Substitutions in a minibinder directed at a Halanaerobiales transposase-like protein

The target was a transposase-like protein from Halanaerobiales, or possibly one domain of it: MSKNTKRSPEEKMEIVLEGLQNDNISETCRKHGIYESQFYQWKKRLIGSATKVFRNKKKKDPEKEKLKDEVDRLKQTLVEQTCELQILKKNDK

The starting design was a minibinder of 67 residues: SPEIRRLLGHLSRILAEMGYYIRIFDRYVDTASEAENQATSARIRELIAENIAVSREIRRLMREEAQ

Predicted structure:
């Protein structure tokens, strides 16, 4: 059932967000040919990676650092909105 | 409700697109031009605002239907 072909990081993020947004993790996994254990592993890495920009090197120019800080905040907003979407979808069912 | 279901689908696509542009920013921030970095971050901000608006509408409709 699981694909052996490597998926791009973009595809993995999209699949995790799809499963959370639709509140249908099992169907999302079946649709994309992955195990649920893979999905949860990717979800955990996605949430943990939301703060990855905090480990940027300190030699960057100040304007670039401002953008990185802003995108960090937007990443946290994305995680929160994704979780909230899952709640909204459960309430619709 | 078909209207709520359609808006949830729209919201899902917005969140997926946000994730995509966040990844583009992370991958290329150190090599892309300043203009490209600002455009990517601006797109992420636009998608967040759209997400908030759609989410508010979904909650409004759910409240009306749950009565």
């Amino acid at each position: 059932m699981s694909k052996n072909t490597k998926r791009s990081p973009e595809e993995k993020m999209e699949i995790v967000l799809e499963g959370l947004q639709n509140d249908n993790i099992s169907e999302t996994c079946r649709k994309h040919g992955i195990y649920e254990s893979q999905f949860y592993q990717w979800k955990k890495r996605l949430i943990g990676s939301a703060t990855k920009v905090f480990r940027n090197k300190k030699k960057k120019d100040p304007e670039k650092e401002k953008l990185k800080d802003e995108v960090d905040r937007l990443k946290q907003t994305l995680v929160e909105q994704t979780c909230e979407l899952q709640i909204l979808k459960k309430n619709d069912k | 409700s078909p209207e709520i279901r359609r808006l949830l689908g729209h919201l899902s696509r917005i969140l997926a697109e946000m994730g995509y542009y966040i990844r583009i920013f992370d991958r290329y921030v150190d090599t892309a031009s300043e203009a490209e970095n600002q455009a990517t971050s601006a797109r992420i901000r636009e998608l967040i605002a759209e997400n908030i608006a759609v989410s508010r509408e979904i909650r409004r409709l759910m409240r009306e239907e749950a009565q």

Every structure and binding outcome below was predicted by modelling, and none was measured.

The first trial made the substitutions I22G/I24T in the binder's first helix, where Ile22 lay against target Lys75 and Leu78 and Ile24 had no steady contact. The predicted verdict was a loss, and the starting design remained the incumbent. The variant could not be placed reliably on the target. Glycine removes packing surface and destabilises helices, a plausible cause, although neither substitution was tested alone.

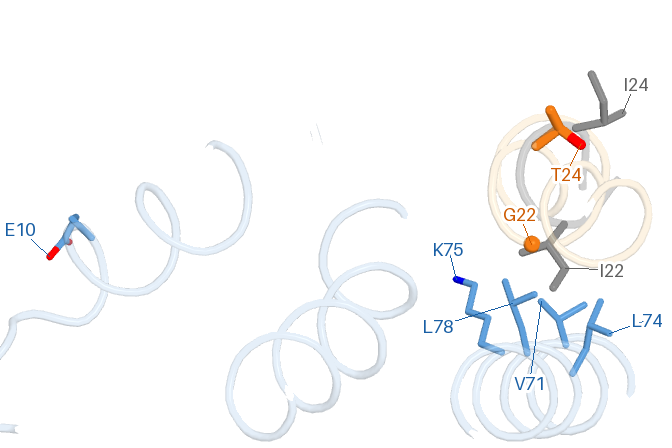
I22G/I24T is shown with target Glu10, Val71, Leu74, Lys75 and Leu78, with old side chains in gray, new ones in orange and target residues in blue. These views use one predicted model apiece and draw its polar contacts as dashes; a bond that most other predictions lack is treated as absent in the text.

The binder was next modified through N37L, at a second-helix asparagine that only grazed target Leu67. Its predicted affinity held steady, and the incumbent was kept. Leu37 and the backbone of binder Ala32 engaged target Lys64, but binder Asp30 lost its salt bridge to target Lys68, so the changes may have cancelled.

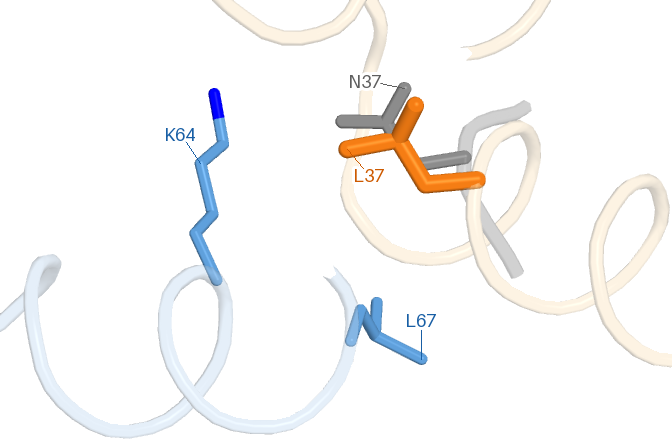
N37L is shown with target Lys64 and Leu67.

D30F replaced that salt-bridging aspartate, which sat in the binder's loop. The variant was predicted to bind better and became the incumbent. Phe30 rested on target Lys64, while binder Val29 lost its contacts and several first-helix contacts shifted. An aromatic ring can cover the hydrocarbon stem of a lysine, which may have been worth more than an exposed charge pair.

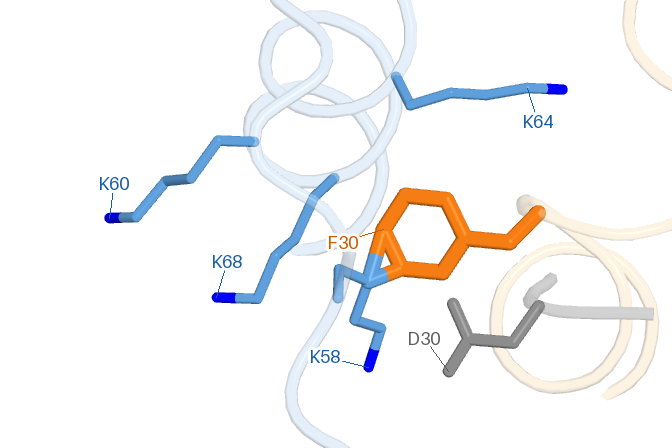
D30F is shown with target Lys58, Lys60, Lys64 and Lys68.

I22Q/S41R altered both helices. Binder Ile22 had touched target Leu74, Lys75 and Leu78, and binder Ser41 had hydrogen-bonded to target Glu70. The computed verdict was a large loss, and no dependable binding mode emerged. Either a polar amide among leucines or a bulky arginine in a small site could have been responsible.

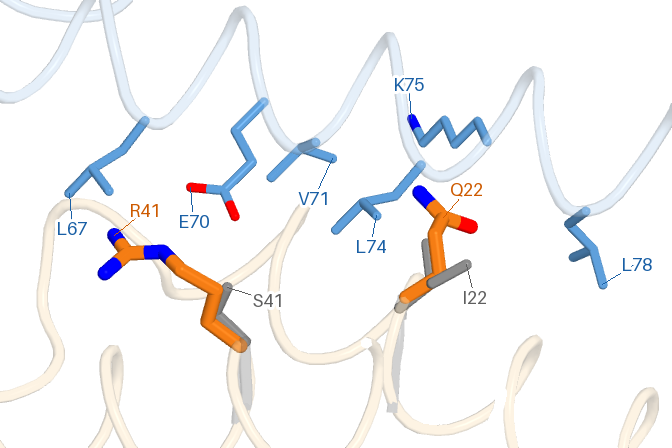
I22Q/S41R is laid onto the earlier design's pose, with target Leu67, Glu70, Val71, Leu74, Lys75 and Leu78.

Through N51A, the binder's second helix exchanged an asparagine that lay against target Gln81 and hydrogen-bonded to it. Predicted affinity fell. Ala51 scarcely reached the glutamine, and new packing elsewhere apparently did not make up for the missing polar contact.

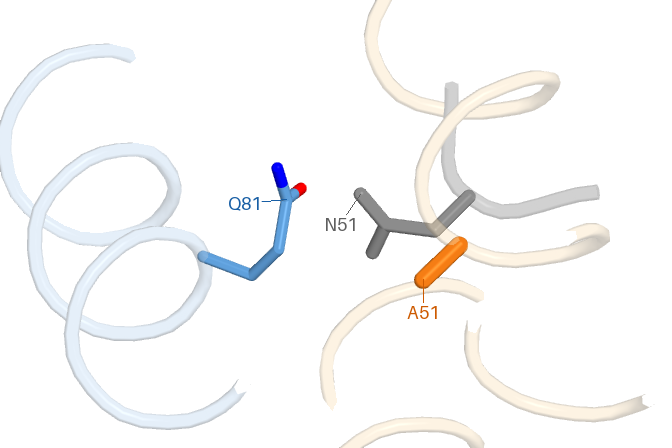
N51A is shown with target Gln81.

F25D changed a first-helix phenylalanine that sat among target Leu67, Glu70, Val71 and Leu74. The variant was expected to bind far more poorly than the incumbent, and its position on the target was unresolved. Aspartate probably left this hydrophobic patch uncovered while bringing a like charge near target Glu70.

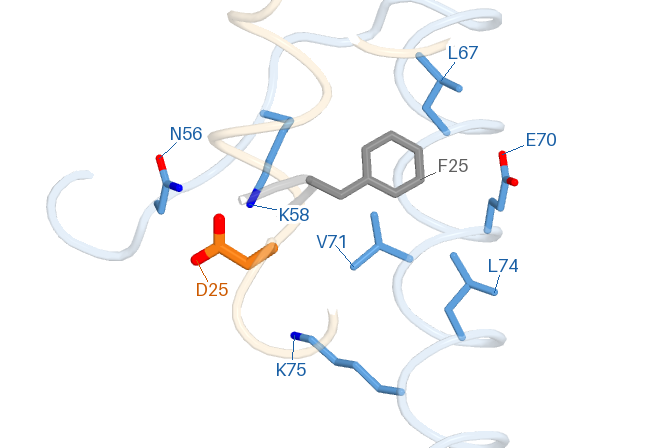
F25D is laid onto the earlier design's pose, with target residues including Leu67, Glu70, Val71 and Leu74.

L8E fell near the start of the same helix, where binder Leu8 met target Leu88, Lys89 and Asp92. The predicted verdict was a large loss, with no convincing model of the complex. Glutamate was presumably a poor partner for the target's leucine and may have been repelled by its aspartate, despite the nearby lysine.

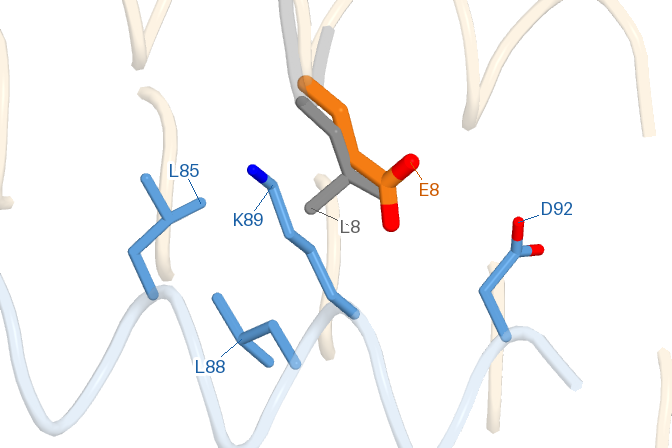
L8E is laid onto the earlier design's pose, with target Leu85, Leu88, Lys89 and Asp92.

The binder's loop was then modified through F30Y, which added a hydroxyl to the ring resting on target Lys64. Modelled affinity was about unchanged, and Phe30 was retained. Tyr30 made the same contact, suggesting that the shared ring mattered and the hydroxyl added little.

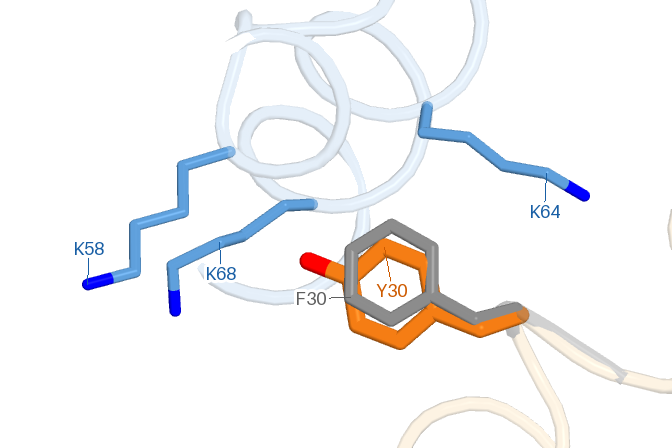
F30Y is shown with target Lys58, Lys64 and Lys68.

M62V, late in the second helix, replaced a methionine that reached target Leu88, Asn91 and Asp92. The result was predicted to be a poorer binder than the incumbent. Val62 kept no consistent contact, probably because its short, branched side chain could not span the gap.

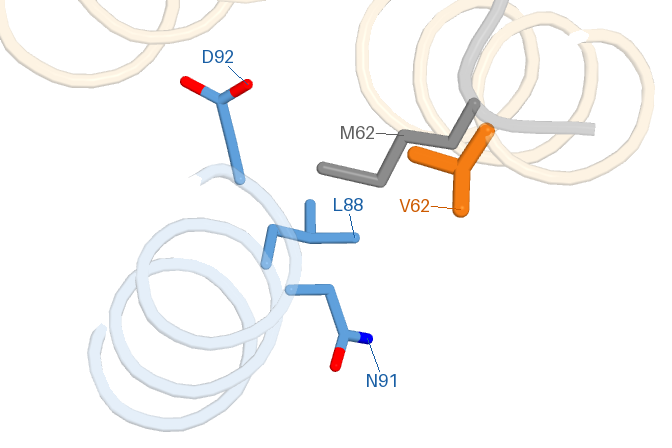
M62V is shown with target Leu88, Asn91 and Asp92.

L15M concerned a leucine in the middle of the first helix that contacted target Leu78, Gln81, Thr82 and Leu85. The computed verdict was a loss. Met15 still touched the glutamine and threonine but neither leucine, which suggested that the site depended on shape as well as hydrophobicity.

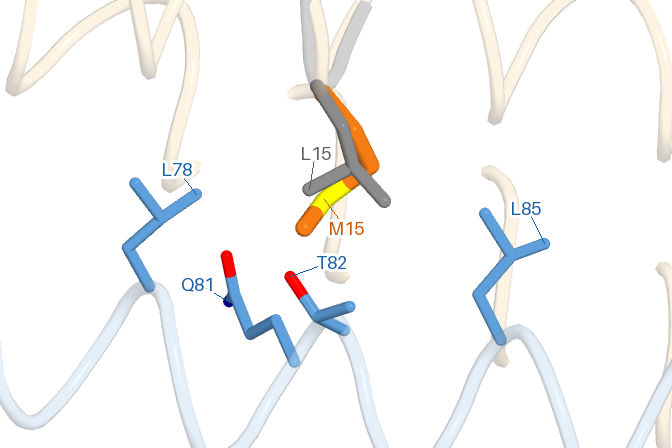
L15M is shown with target Leu78, Gln81, Thr82 and Leu85.

Through L11I/L15N, the same leucine was changed together with binder Leu11, which lay against target Leu85. Predicted affinity fell sharply, and no reliable bound arrangement was found. The polar asparagine seemed a likelier cause than the conservative isoleucine, but the trial did not separate them.

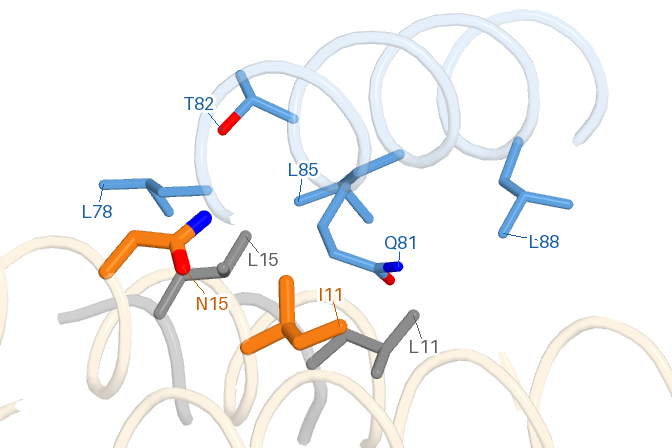
L11I/L15N is shown with target Leu78, Gln81, Thr82, Leu85 and Leu88.

S41V/N51S changed two second-helix residues, hydrogen-bonded respectively to target Glu70 and Gln81. The variant was expected to bind better and became the incumbent, carrying Phe30 forward. Val41 gave up its predecessor's hydrogen bond and settled against target Leu67, while Ser51 preserved the bond to Gln81. Among other shifts, binder Met18 reached target Leu74. Added hydrophobic contact with the glutamine still satisfied could explain the gain, although neither substitution could be credited alone.

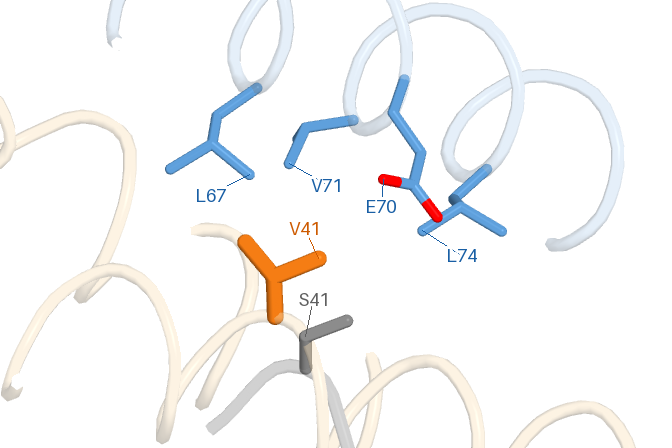
S41V is shown with target Leu67, Glu70, Val71 and Leu74.

R5Q replaced an arginine early in the first helix that only brushed target Asp92. The predicted verdict was neutral, and Arg5 stayed. Gln5 formed a hydrogen bond to the aspartate, but at the edge of the interface, competition from water probably made it worth little.

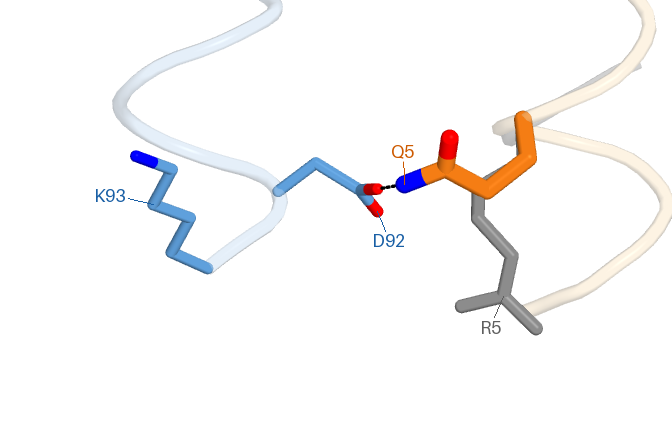
R5Q is shown with target Asp92 and Lys93.

The binder was next modified through M18Y/Q38W. Its first-helix Met18 had covered target Leu74 and Leu78, and its second-helix Gln38 had touched target Leu67. Computed affinity fell steeply. Tyr18 kept both leucine contacts and added a hydrogen bond to the Leu74 backbone, whereas Trp38 found no stable partner. The two large rings may have fitted poorly, but the contacts did not explain so large a loss.

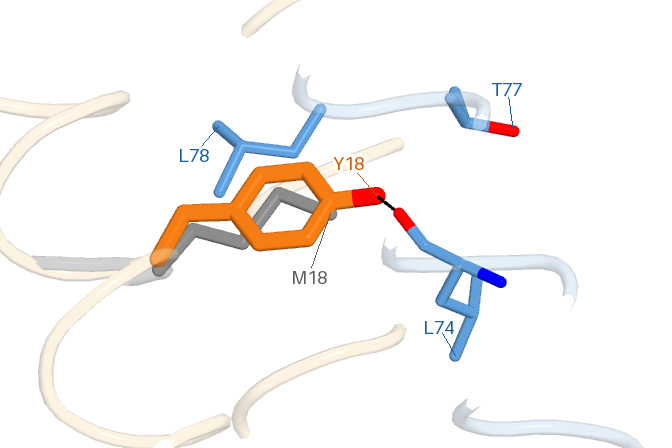
M18Y is shown with the old binder laid onto the new pose, beside target Leu74, Thr77 and Leu78.

S51L exchanged the binder serine that was hydrogen-bonded to target Gln81. The variant was predicted to bind far more weakly than the incumbent. Leu51 pressed against the glutamine without bonding to it, and binder Met18 lost contact with target Leu74. Together with the alanine result, this suggested a preference for a compact polar residue, with nonpolar bulk especially costly.

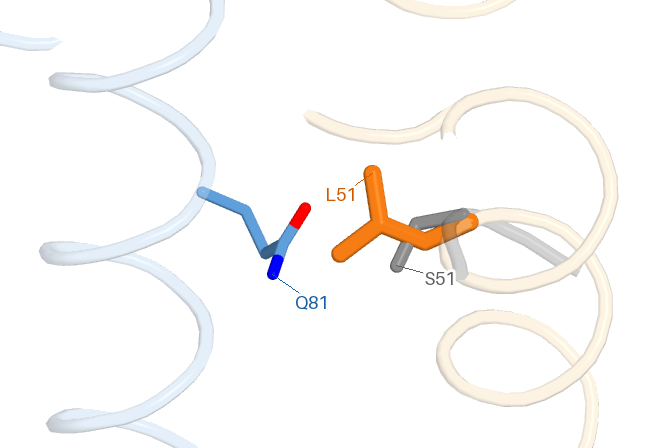
S51L is shown with the old binder laid onto the new pose, beside target Gln81.

S1D/I22V changed the binder's terminal serine, which skimmed target Asp92 and Lys93, and its Ile22, then against target Val71 and Lys75. The modelled verdict was neutral, and the pair was not adopted. Asp1 had no lasting contact, and Val22 retained only the lysine. A slightly smaller hydrophobic residue thus appeared tolerable, unless the two substitutions offset each other.

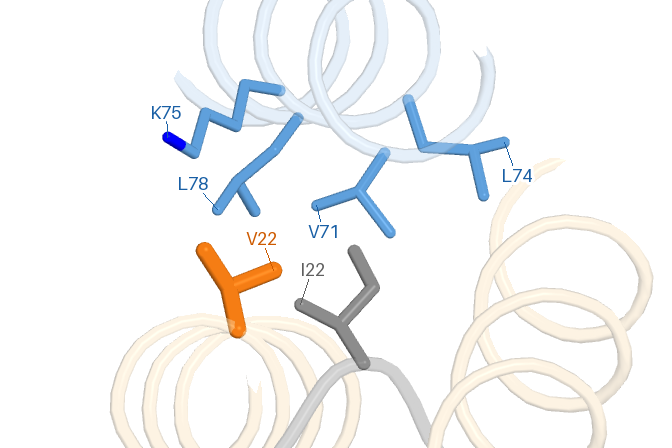
I22V is shown with target Val71, Leu74, Lys75 and Leu78.

Through I48A, a second-helix side chain lying against target Leu74 and Thr77 was shortened. Predicted affinity rose, and the variant became the incumbent. Ala48 hardly reached either residue, but binder Met18 gained target Thr77, and binder Val41 gained target Glu70 and Val71. Removing bulk may have let the surrounding side chains seat more closely.

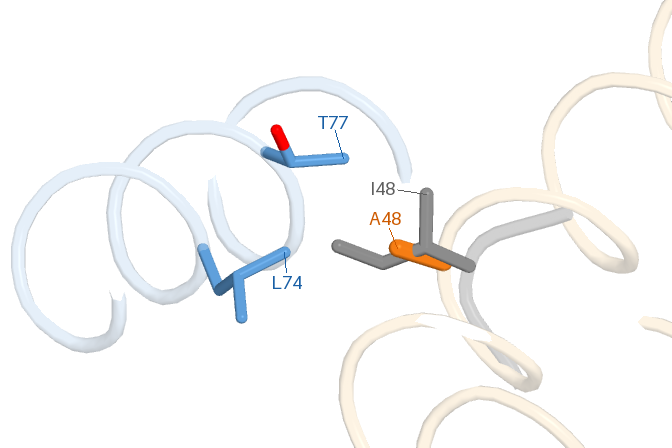
I48A is shown with target Leu74 and Thr77.

The best design overall carried D30F/S41V/I48A/N51S. Its interface was modelled with confidence, and it was predicted to bind far better than the starting design. Its sequence was: SPEIRRLLGHLSRILAEMGYYIRIFDRYVFTASEAENQATVARIRELAAESIAVSREIRRLMREEAQ

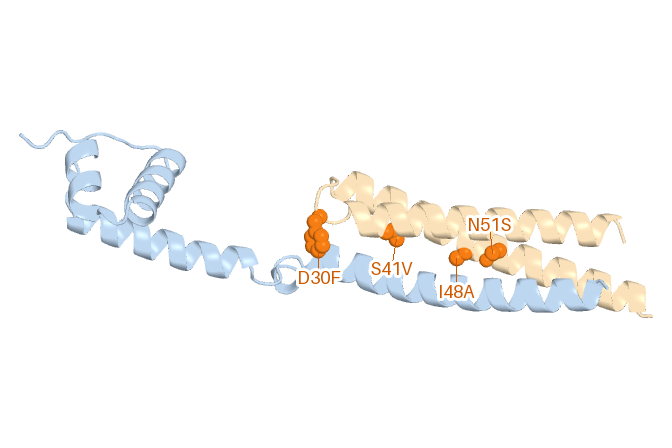
The whole final complex is shown with the target in pale blue, the binder in pale orange and the side chains that differ from the start as orange spheres.

Taken together, the predictions favored a hydrophobic binder face running along the target helix from Leu67 to Leu88. Single substitutions supported leucine at binder positions 8 and 15, phenylalanine at 25 and the long methionine at 62. Binder Leu11, Met18, Ile22 and Val41 extended that face, although they were varied only in pairs. An aromatic ring was favored at binder position 30, beside target Lys64, and a small side chain at 48. Target Gln81 appeared to want compact polar neighbours: in the best design, binder Ser51 lay against it and Ser55 supplied the hydrogen bond. Salt bridges from binder Asp26, Arg45 and Arg59 to target Lys75, Glu70 and Glu84, respectively, flanked the face but went untested. The predictions disfavored acidic residues at binder positions 8 and 25, a shorter side chain at 62 and nonpolar residues at 51. On the weaker evidence of paired substitutions, they also argued against glycine or polar amides in the hydrophobic face and against bulky residues at 18, 38 and 41.